Client: The target is the PrcB C-terminal domain-containing protein from Poribacteria bacterium.

Target sequence: MTARVLPLTALLITTLATACSCPSLTAMALRNGAYRIDEDIIALTEGEYRHRYMEDSAAERVVTLTDIIEKGDLDGRDGDDAAVILIDEPGGSGTFYHLAVLMRRDDVYENVATEFLGDRILVQSVVIDDMTHGITVHALVRNEGDAMAVPPEVQVVMRYMVVGNSISPMQQSVPTPIGSSR

Starting minibinder: MTKEEIRARLDELFWEVLDKEQEADRAYQAAKREGAPGGIIERLAAEVDYYKDRRKAVNDAITEVDQ

The two are predicted to dock like this:
């Protein structure tokens, strides 16, 4: 006589774990956020704002959220704020880079300040310091007097603090780099 | 005092407290590098934390003014 083994209980756990390659919820929120640039409020749709100034003109403003997105605590209260880089191309010869900071309030990001970084620079990284909550921007810029066609090759480090609802440059206590003093 | 004057005074305080915090942190890091006694290291760490807490309180006040 063969002993019958009871069949394993088929507990139907319908856990369809579909691996989603979608952007994170944070990235989606930032790509569809509203940003203050100067006196304008720019609402992005999937990382872009595009506005034609006149229907019979090719001139248009394009604002783009870059892939440089740094998450962290910016004011010492909550640990899920963001510092991002925007590119504003207002339809002329400028390509304006901005640092935008967003505070997470509930499940919504609010842009509280935006700081102009430079025209046709190359932003390499943004880092939030866990100790001071300061923002460090590494970028390449041009030497004074360089033509606008010259690629940015001069390394700079720009440091900011979020103070209230403002972005403030950190006060200089670092020696002036050799060869650039005036 | 006007709102702008209060804001400017709080800004000055924010940066003063940050400077003290960074000075305290440098002393703390130096003591760790030099192998100072644990009681000294603990006291220096507490000083850093004191200035961090002060800076956060000042920034909270600035945020209230900015609203």
């Amino acid at each position: 006589m063969t002993a019958r083994v009871l069949p394993l209980t088929a507990l139907l756990i319908t856990t369809l774990a579909t691996a989603c390659s979608c952007p994170s919820l944070t990235a989606m929120a930032l790509r569809n956020g509203a940003y203050r640039i100067d006196e304008d409020i720019i609402a992005l749709t999937e990382g872009e704002y595009r506005h034609r100034y006149m229907e019979d003109s090719a001139a248009e403003r394009v604002v783009t959220l870059t892939d440089i997105i740094e998450k962290g605590d910016l004011d010492g209260r909550d640990g899920d704020d963001a510092a991002v880089i925007l590119i504003d191309e207002p339809g002329g010869s400028g390509t304006f880079y901005h640092l935008a900071v967003l505070m997470r309030r509930d499940d919504v990001y609010e842009n509280v300040a935006t700081e102009f970084l430079g025209d046709r620079i190359l932003v390499q990284s943004v880092v939030i310091d866990d100790m001071t909550h300061g923002i460090t921007v590494h970028a390449l810029v041009r030497n004074e007097g360089d033509a606008m066609a010259v690629p940015p090759e001069v390394q700079v480090v720009m440091r900011y603090m979020v103070v209230g609802n403002s972005i403030s440059p950190m006060q200089q206590s670092v020696p002036t780099p050799i060869g650039s003093s005036r | 005092m006007t709102k702008e004057e209060i804001r400017a005074r709080l800004d000055e305080l924010f940066w003063e407290v940050l400077d003290k915090e960074q000075e305290a942190d440098r002393a703390y890091q130096a003591a760790k590098r030099e192998g100072a006694p644990g009681g000294i290291i603990e006291r220096l760490a507490a000083e850093v934390d004191y200035y961090k807490d002060r800076r956060k309180a000042v920034n909270d006040a600035i945020t209230e003014v900015d609203q």

Consultant: Every structure and binding change here is a computational prediction, not a measurement.

Client: How does the binder swap I62K affect recognition of the target?

Consultant: Predicted recognition suffers badly. I62, on helix 2, rests against target V163 and G164, and with lysine no reliable bound arrangement emerges. A charge probably suits this nonpolar contact poorly.

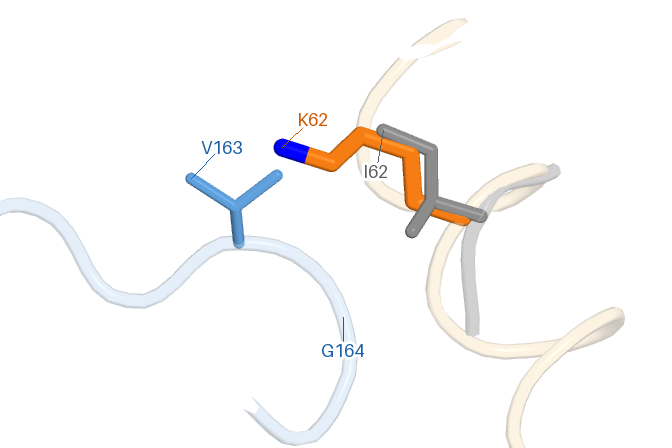
I62K overlaid on the earlier pose, with the old side chain gray, the new one orange, and target V163 and G164 blue. Dashes in these pictures mark polar contacts in a single prediction; the discussion ignores those that don't recur across predictions.

Client: What is the expected outcome of F14L?

Consultant: Probably much diminished binding. F14, on helix 1, covers target M161 and V163, and the mutant has no convincing placement. Leucine is also hydrophobic, so the ring's size and shape seem to matter.

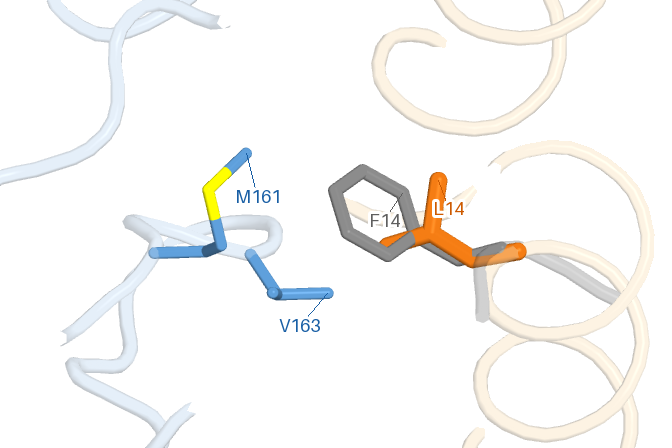
F14L overlaid on the earlier pose, beside target M161 and V163.

Client: Would you expect K56E to loosen the binder's hold?

Consultant: No, the predicted hold is about the same. On helix 2, glutamate keeps lysine's contact with target G76 and adds a hydrogen bond to target H133, without evident benefit. The starting design remains the baseline.

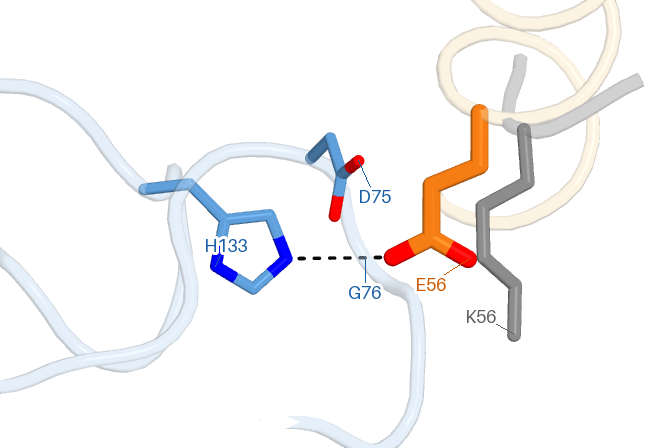
K56E with target D75, G76 and H133.

Client: What's the binding outcome of L18F with R54L?

Consultant: A predicted improvement, and both swaps enter the baseline. On helix 1, L18 touches only target M161, whereas F18 also reaches T132 and M170. Position 54, on helix 2, has no lasting target contact either way. The broader ring is the likelier cause, though the pairing leaves that open.

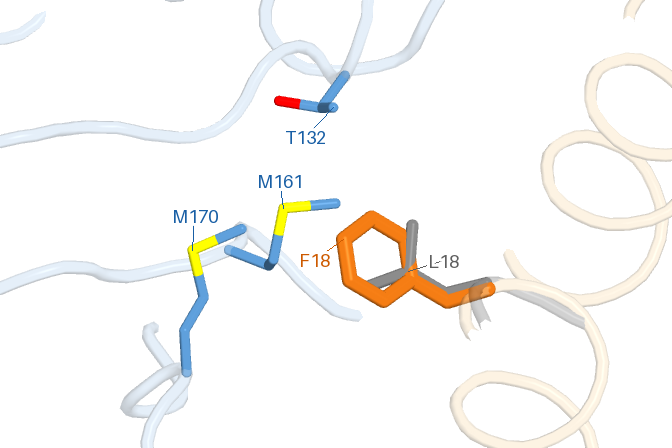
L18F, with the old binder overlaid on the new pose, near target T132, M161 and M170.

Client: What's the verdict on F14H with F18L?

Consultant: Very unfavorable: much weaker predicted binding. Both phenylalanines around target M161 go, and the mutant finds no dependable fit. A more polar histidine and a smaller leucine plausibly cover that greasy surface poorly.

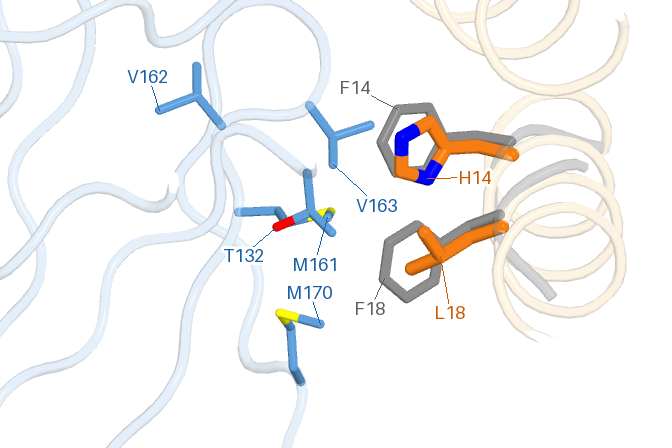
F14H and F18L with target T132, M161, V163 and M170.

Client: How do R7F and I62S together affect recognition?

Consultant: It suffers greatly in the prediction. R7, on helix 1, hydrogen-bonds to target S166 and the V163 backbone, which phenylalanine's side chain cannot do. Serine also removes I62's hydrophobic bulk. No credible complex results, and either swap could be responsible.

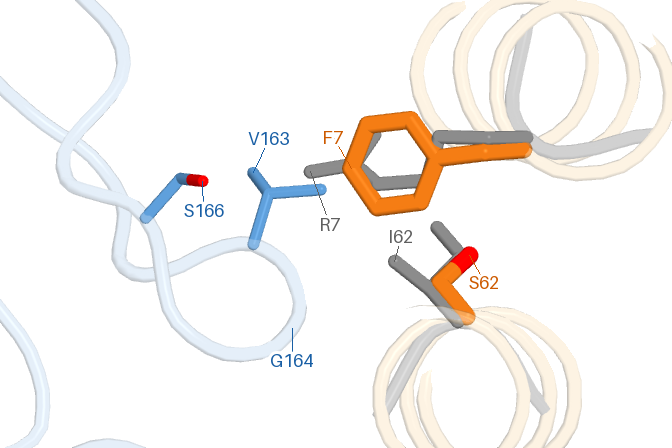
R7F and I62S overlaid on the earlier pose, near target V163, G164 and S166.

Client: What should I expect from D25Y?

Consultant: Probably unchanged binding. D25, on helix 1, only grazes target M131, while tyrosine lies against it. That extra loop contact brings no clear gain, so D25 stays.

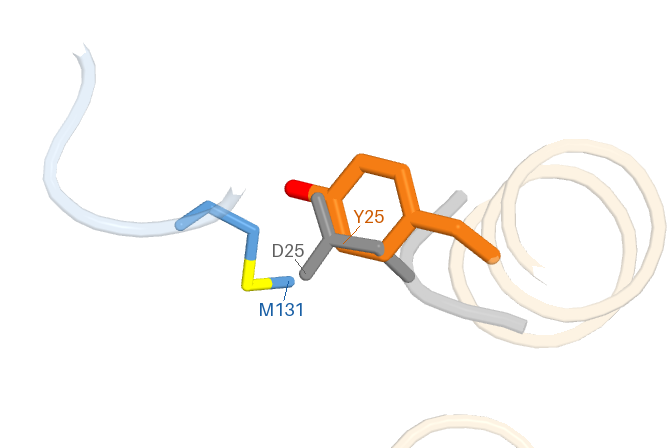
D25Y beside target M131.

Client: Would F14P with K52A loosen the hold?

Consultant: Yes, the modelled hold loosens drastically. The swaps remove the ring on target M161 and V163 and the helix 2 lysine against target M131, leaving no trustworthy placement. Proline may also distort helix 1.

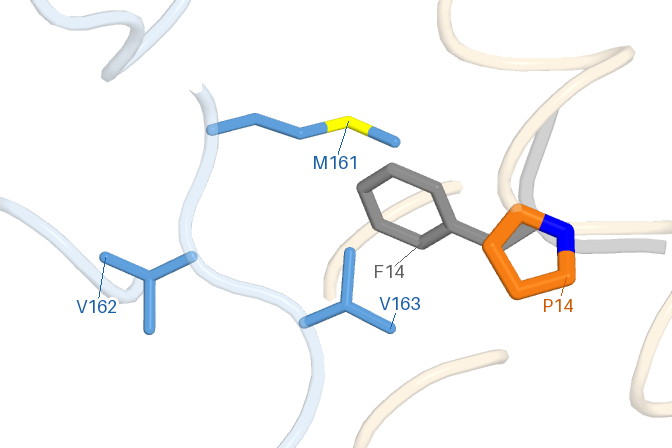
F14P with target M161, V162 and V163.

Client: What's the outcome of K56F?

Consultant: A computed improvement, making this mutant the baseline. Lysine touches target G76 alone, whereas phenylalanine also meets D75 and H133. That wider coverage apparently outweighs binder K52 no longer packing against target M131.

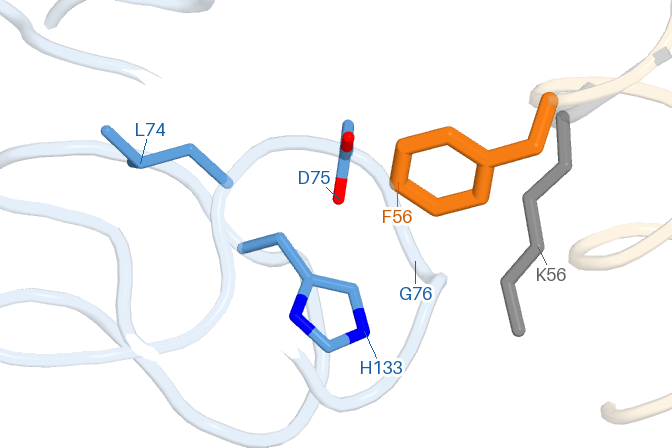
K56F with target L74, D75, G76 and H133.

Client: And the verdict on F14Y with E21S?

Consultant: Unfavorable: weaker predicted binding. Tyrosine keeps target V163 but loses M161, and serine gives up E21's faint contact from helix 1 to target M131 and T132. Binder K52 also loses its bond to the target M131 backbone, and binder N59 its contact with target V163. The tyrosine hydroxyl may suit the nonpolar patch poorly, but its effect isn't isolated.

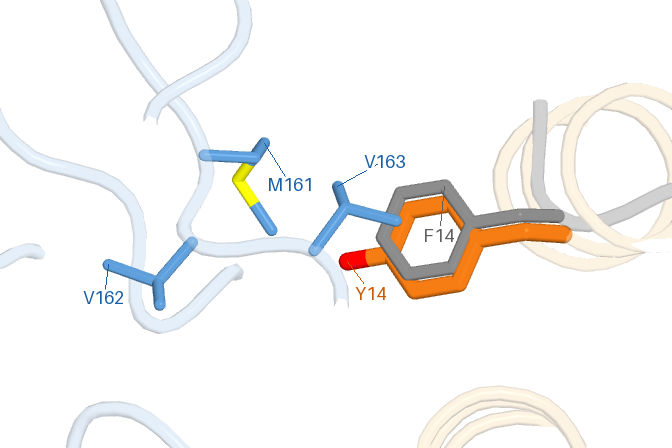
F14Y with target M161, V162 and V163.

Client: What do K52D and F56Y do to recognition?

Consultant: Predicted recognition suffers. Tyrosine retains the ring's contacts and adds a hydrogen bond to the target T132 backbone, but aspartate loses K52's bond to the target M131 backbone. A negative charge near target D130 might also hurt, though neither swap can be blamed alone.

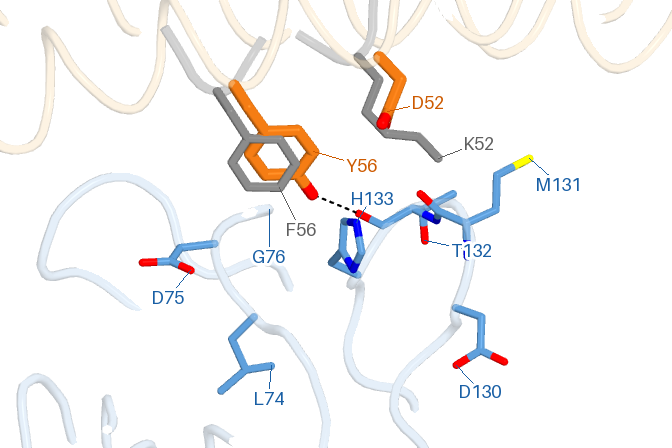
K52D and F56Y with target D75, G76 and D130 through H133.

Client: What is expected from D11F with F56L?

Consultant: Probably improved binding, and both join the baseline. D11, on helix 1, merely brushes target V163, while F11 settles onto V163 and S168. Leucine at 56 keeps only target G76, but binder K52 now touches and hydrogen-bonds to target H133. The gain could come from either site.

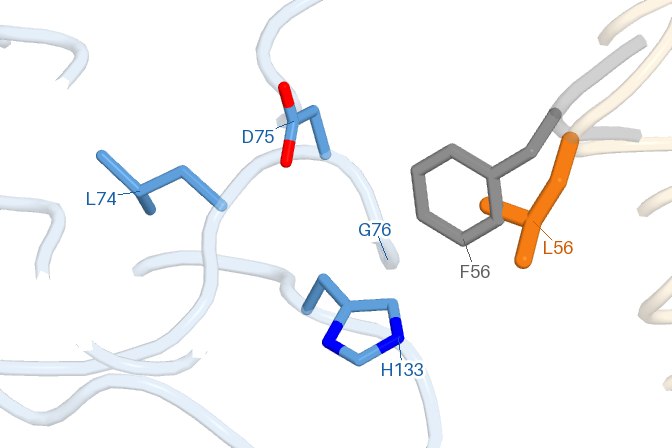
F56L with target L74, D75, G76 and H133.

Client: Would K52W loosen the hold?

Consultant: Yes, it is predicted to loosen. Tryptophan keeps the bond to the target M131 backbone and still touches target H133, but loses the H133 hydrogen bond and the packing against M131. Lysine's flexible stem and polar tip seem a better match.

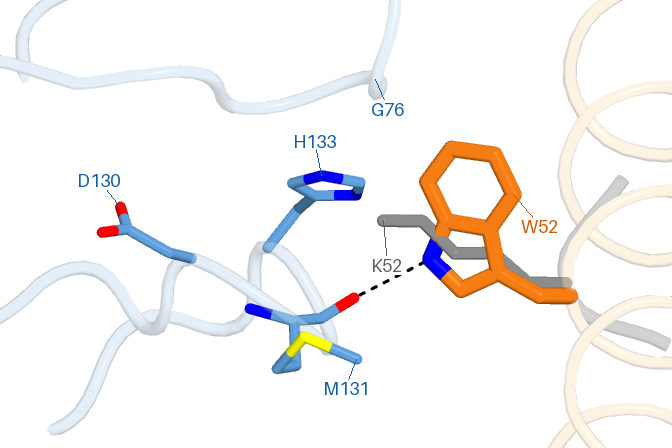
K52W with target G76, D130, M131 and H133.

Client: What's the outcome of F11D with L56R?

Consultant: A reduction in predicted binding. Aspartate gives up most of F11's contact with target V163 and S168. Arginine still touches target G76 but brings positive charge beside target R77, and binder K52 loses its hydrogen bonds. Lost packing and repulsion may both contribute.

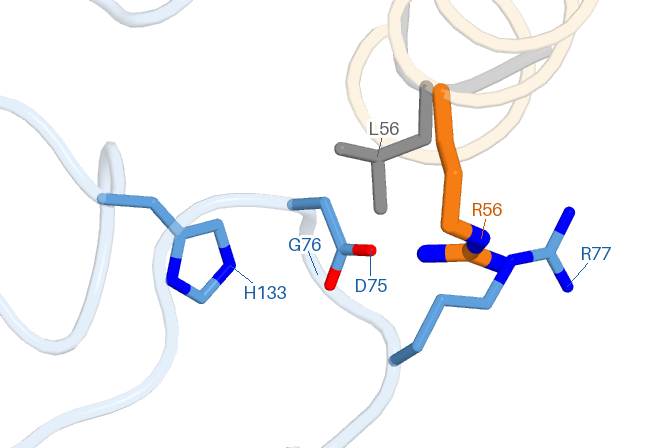
L56R with target D75, G76, R77 and H133.

Client: What's the verdict on W15N with T63Q?

Consultant: Unfavorable: weaker modelled binding. W15, on helix 1, spans target M161 and M170, whereas asparagine scarcely reaches M170. On helix 2, glutamine replaces threonine's marginal contacts with hydrogen bonds to target R77 and N165 and packing against G164, while binder R7 loses its bond to target S166. The new bonds apparently cannot offset the losses.

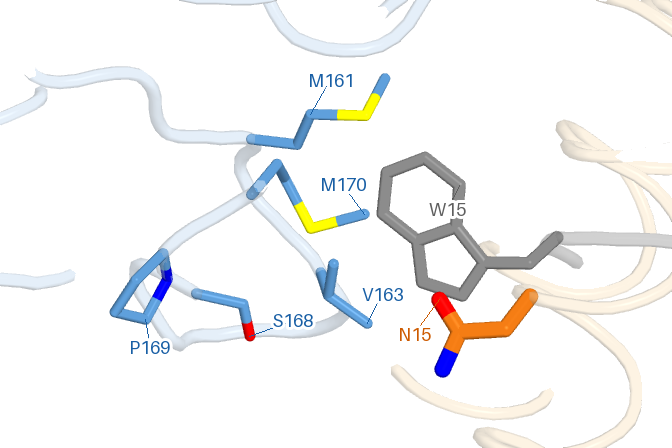
W15N with target M161, V163, S168 and M170.

Client: How does I62S alone affect recognition?

Consultant: Predicted recognition suffers severely. Serine loses target V163 and hardly meets G164, and binder R7's hydrogen bonds disappear too. Taken with I62K, this suggests the position needs hydrophobic bulk.

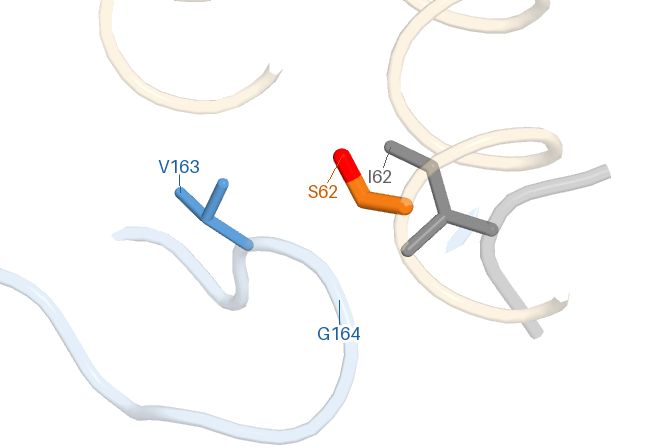
I62S with target V163 and G164.

Client: What is the expected outcome of F11M?

Consultant: Probably diminished binding. Methionine keeps target V163 but misses S168. This single swap supports a contribution from the ring itself, perhaps because its flat face spans both residues.

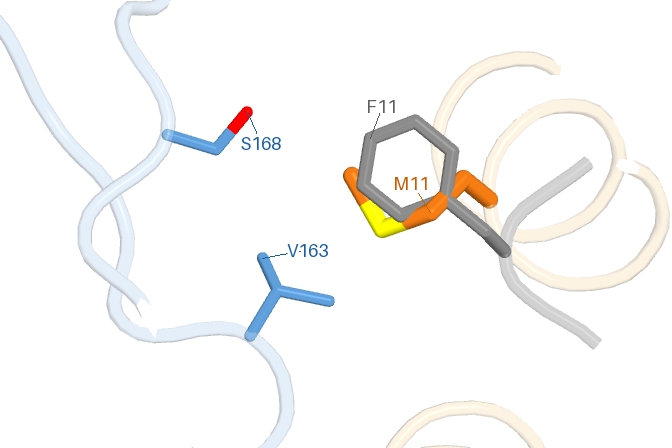
F11M with target V163 and S168.

Client: Would you expect F11P with K52M to loosen the hold?

Consultant: Yes, the computed hold loosens sharply. The binder shifts: proline leaves target V163 and S168 and just skims P175, while methionine keeps none of K52's contacts. Binder R7 loses its hydrogen bonds, and I62 leaves target V163. Proline may disrupt helix 1, but both swaps could matter.

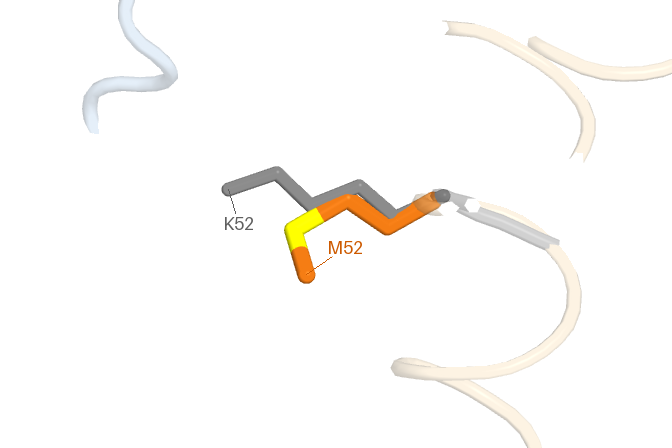
K52M, with the old binder overlaid on the new pose and no target residue drawn.

Client: Which design comes out best overall?

Consultant: The one carrying D11F, L18F, R54L and K56L. It is predicted to bind far better than the start, with a confidently modelled interface.

Final sequence: MTKEEIRARLFELFWEVFDKEQEADRAYQAAKREGAPGGIIERLAAEVDYYKDLRLAVNDAITEVDQ

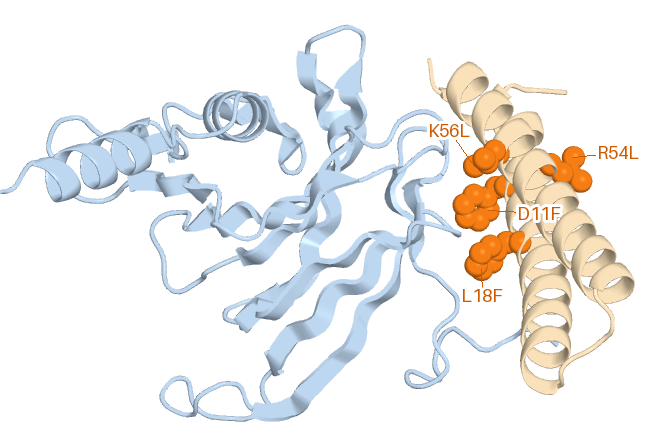
The whole final complex, with the target pale blue, the binder pale orange, and side chains that differ from the start as orange spheres.

Client: So what does this target want from a binder?

Consultant: The predictions favor an aromatic face on helix 1, with F11, F14, W15 and F18 covering the target patch around M161, V163 and M170, and hydrophobic I62 against target V163 and G164. Single swaps support F11, F14 and I62 most directly.

Around that core, they favor lysine at binder position 52 for target M131 and H133. At binder position 56, phenylalanine beats lysine, and leucine serves in combination with F11. The best design also keeps hydrogen bonds from binder R7, R55, N59 and D66 to the target backbone, and a salt bridge from binder D60 to target R77, though no mutant tests these individually.

The predictions argue against shrinking the aromatic residues or putting polar side chains at 62. Less certainly, since these come in paired swaps, they disfavor proline in helix 1, aspartate at 52 and arginine beside target R77. An extra contact or hydrogen bond alone doesn't guarantee better predicted binding.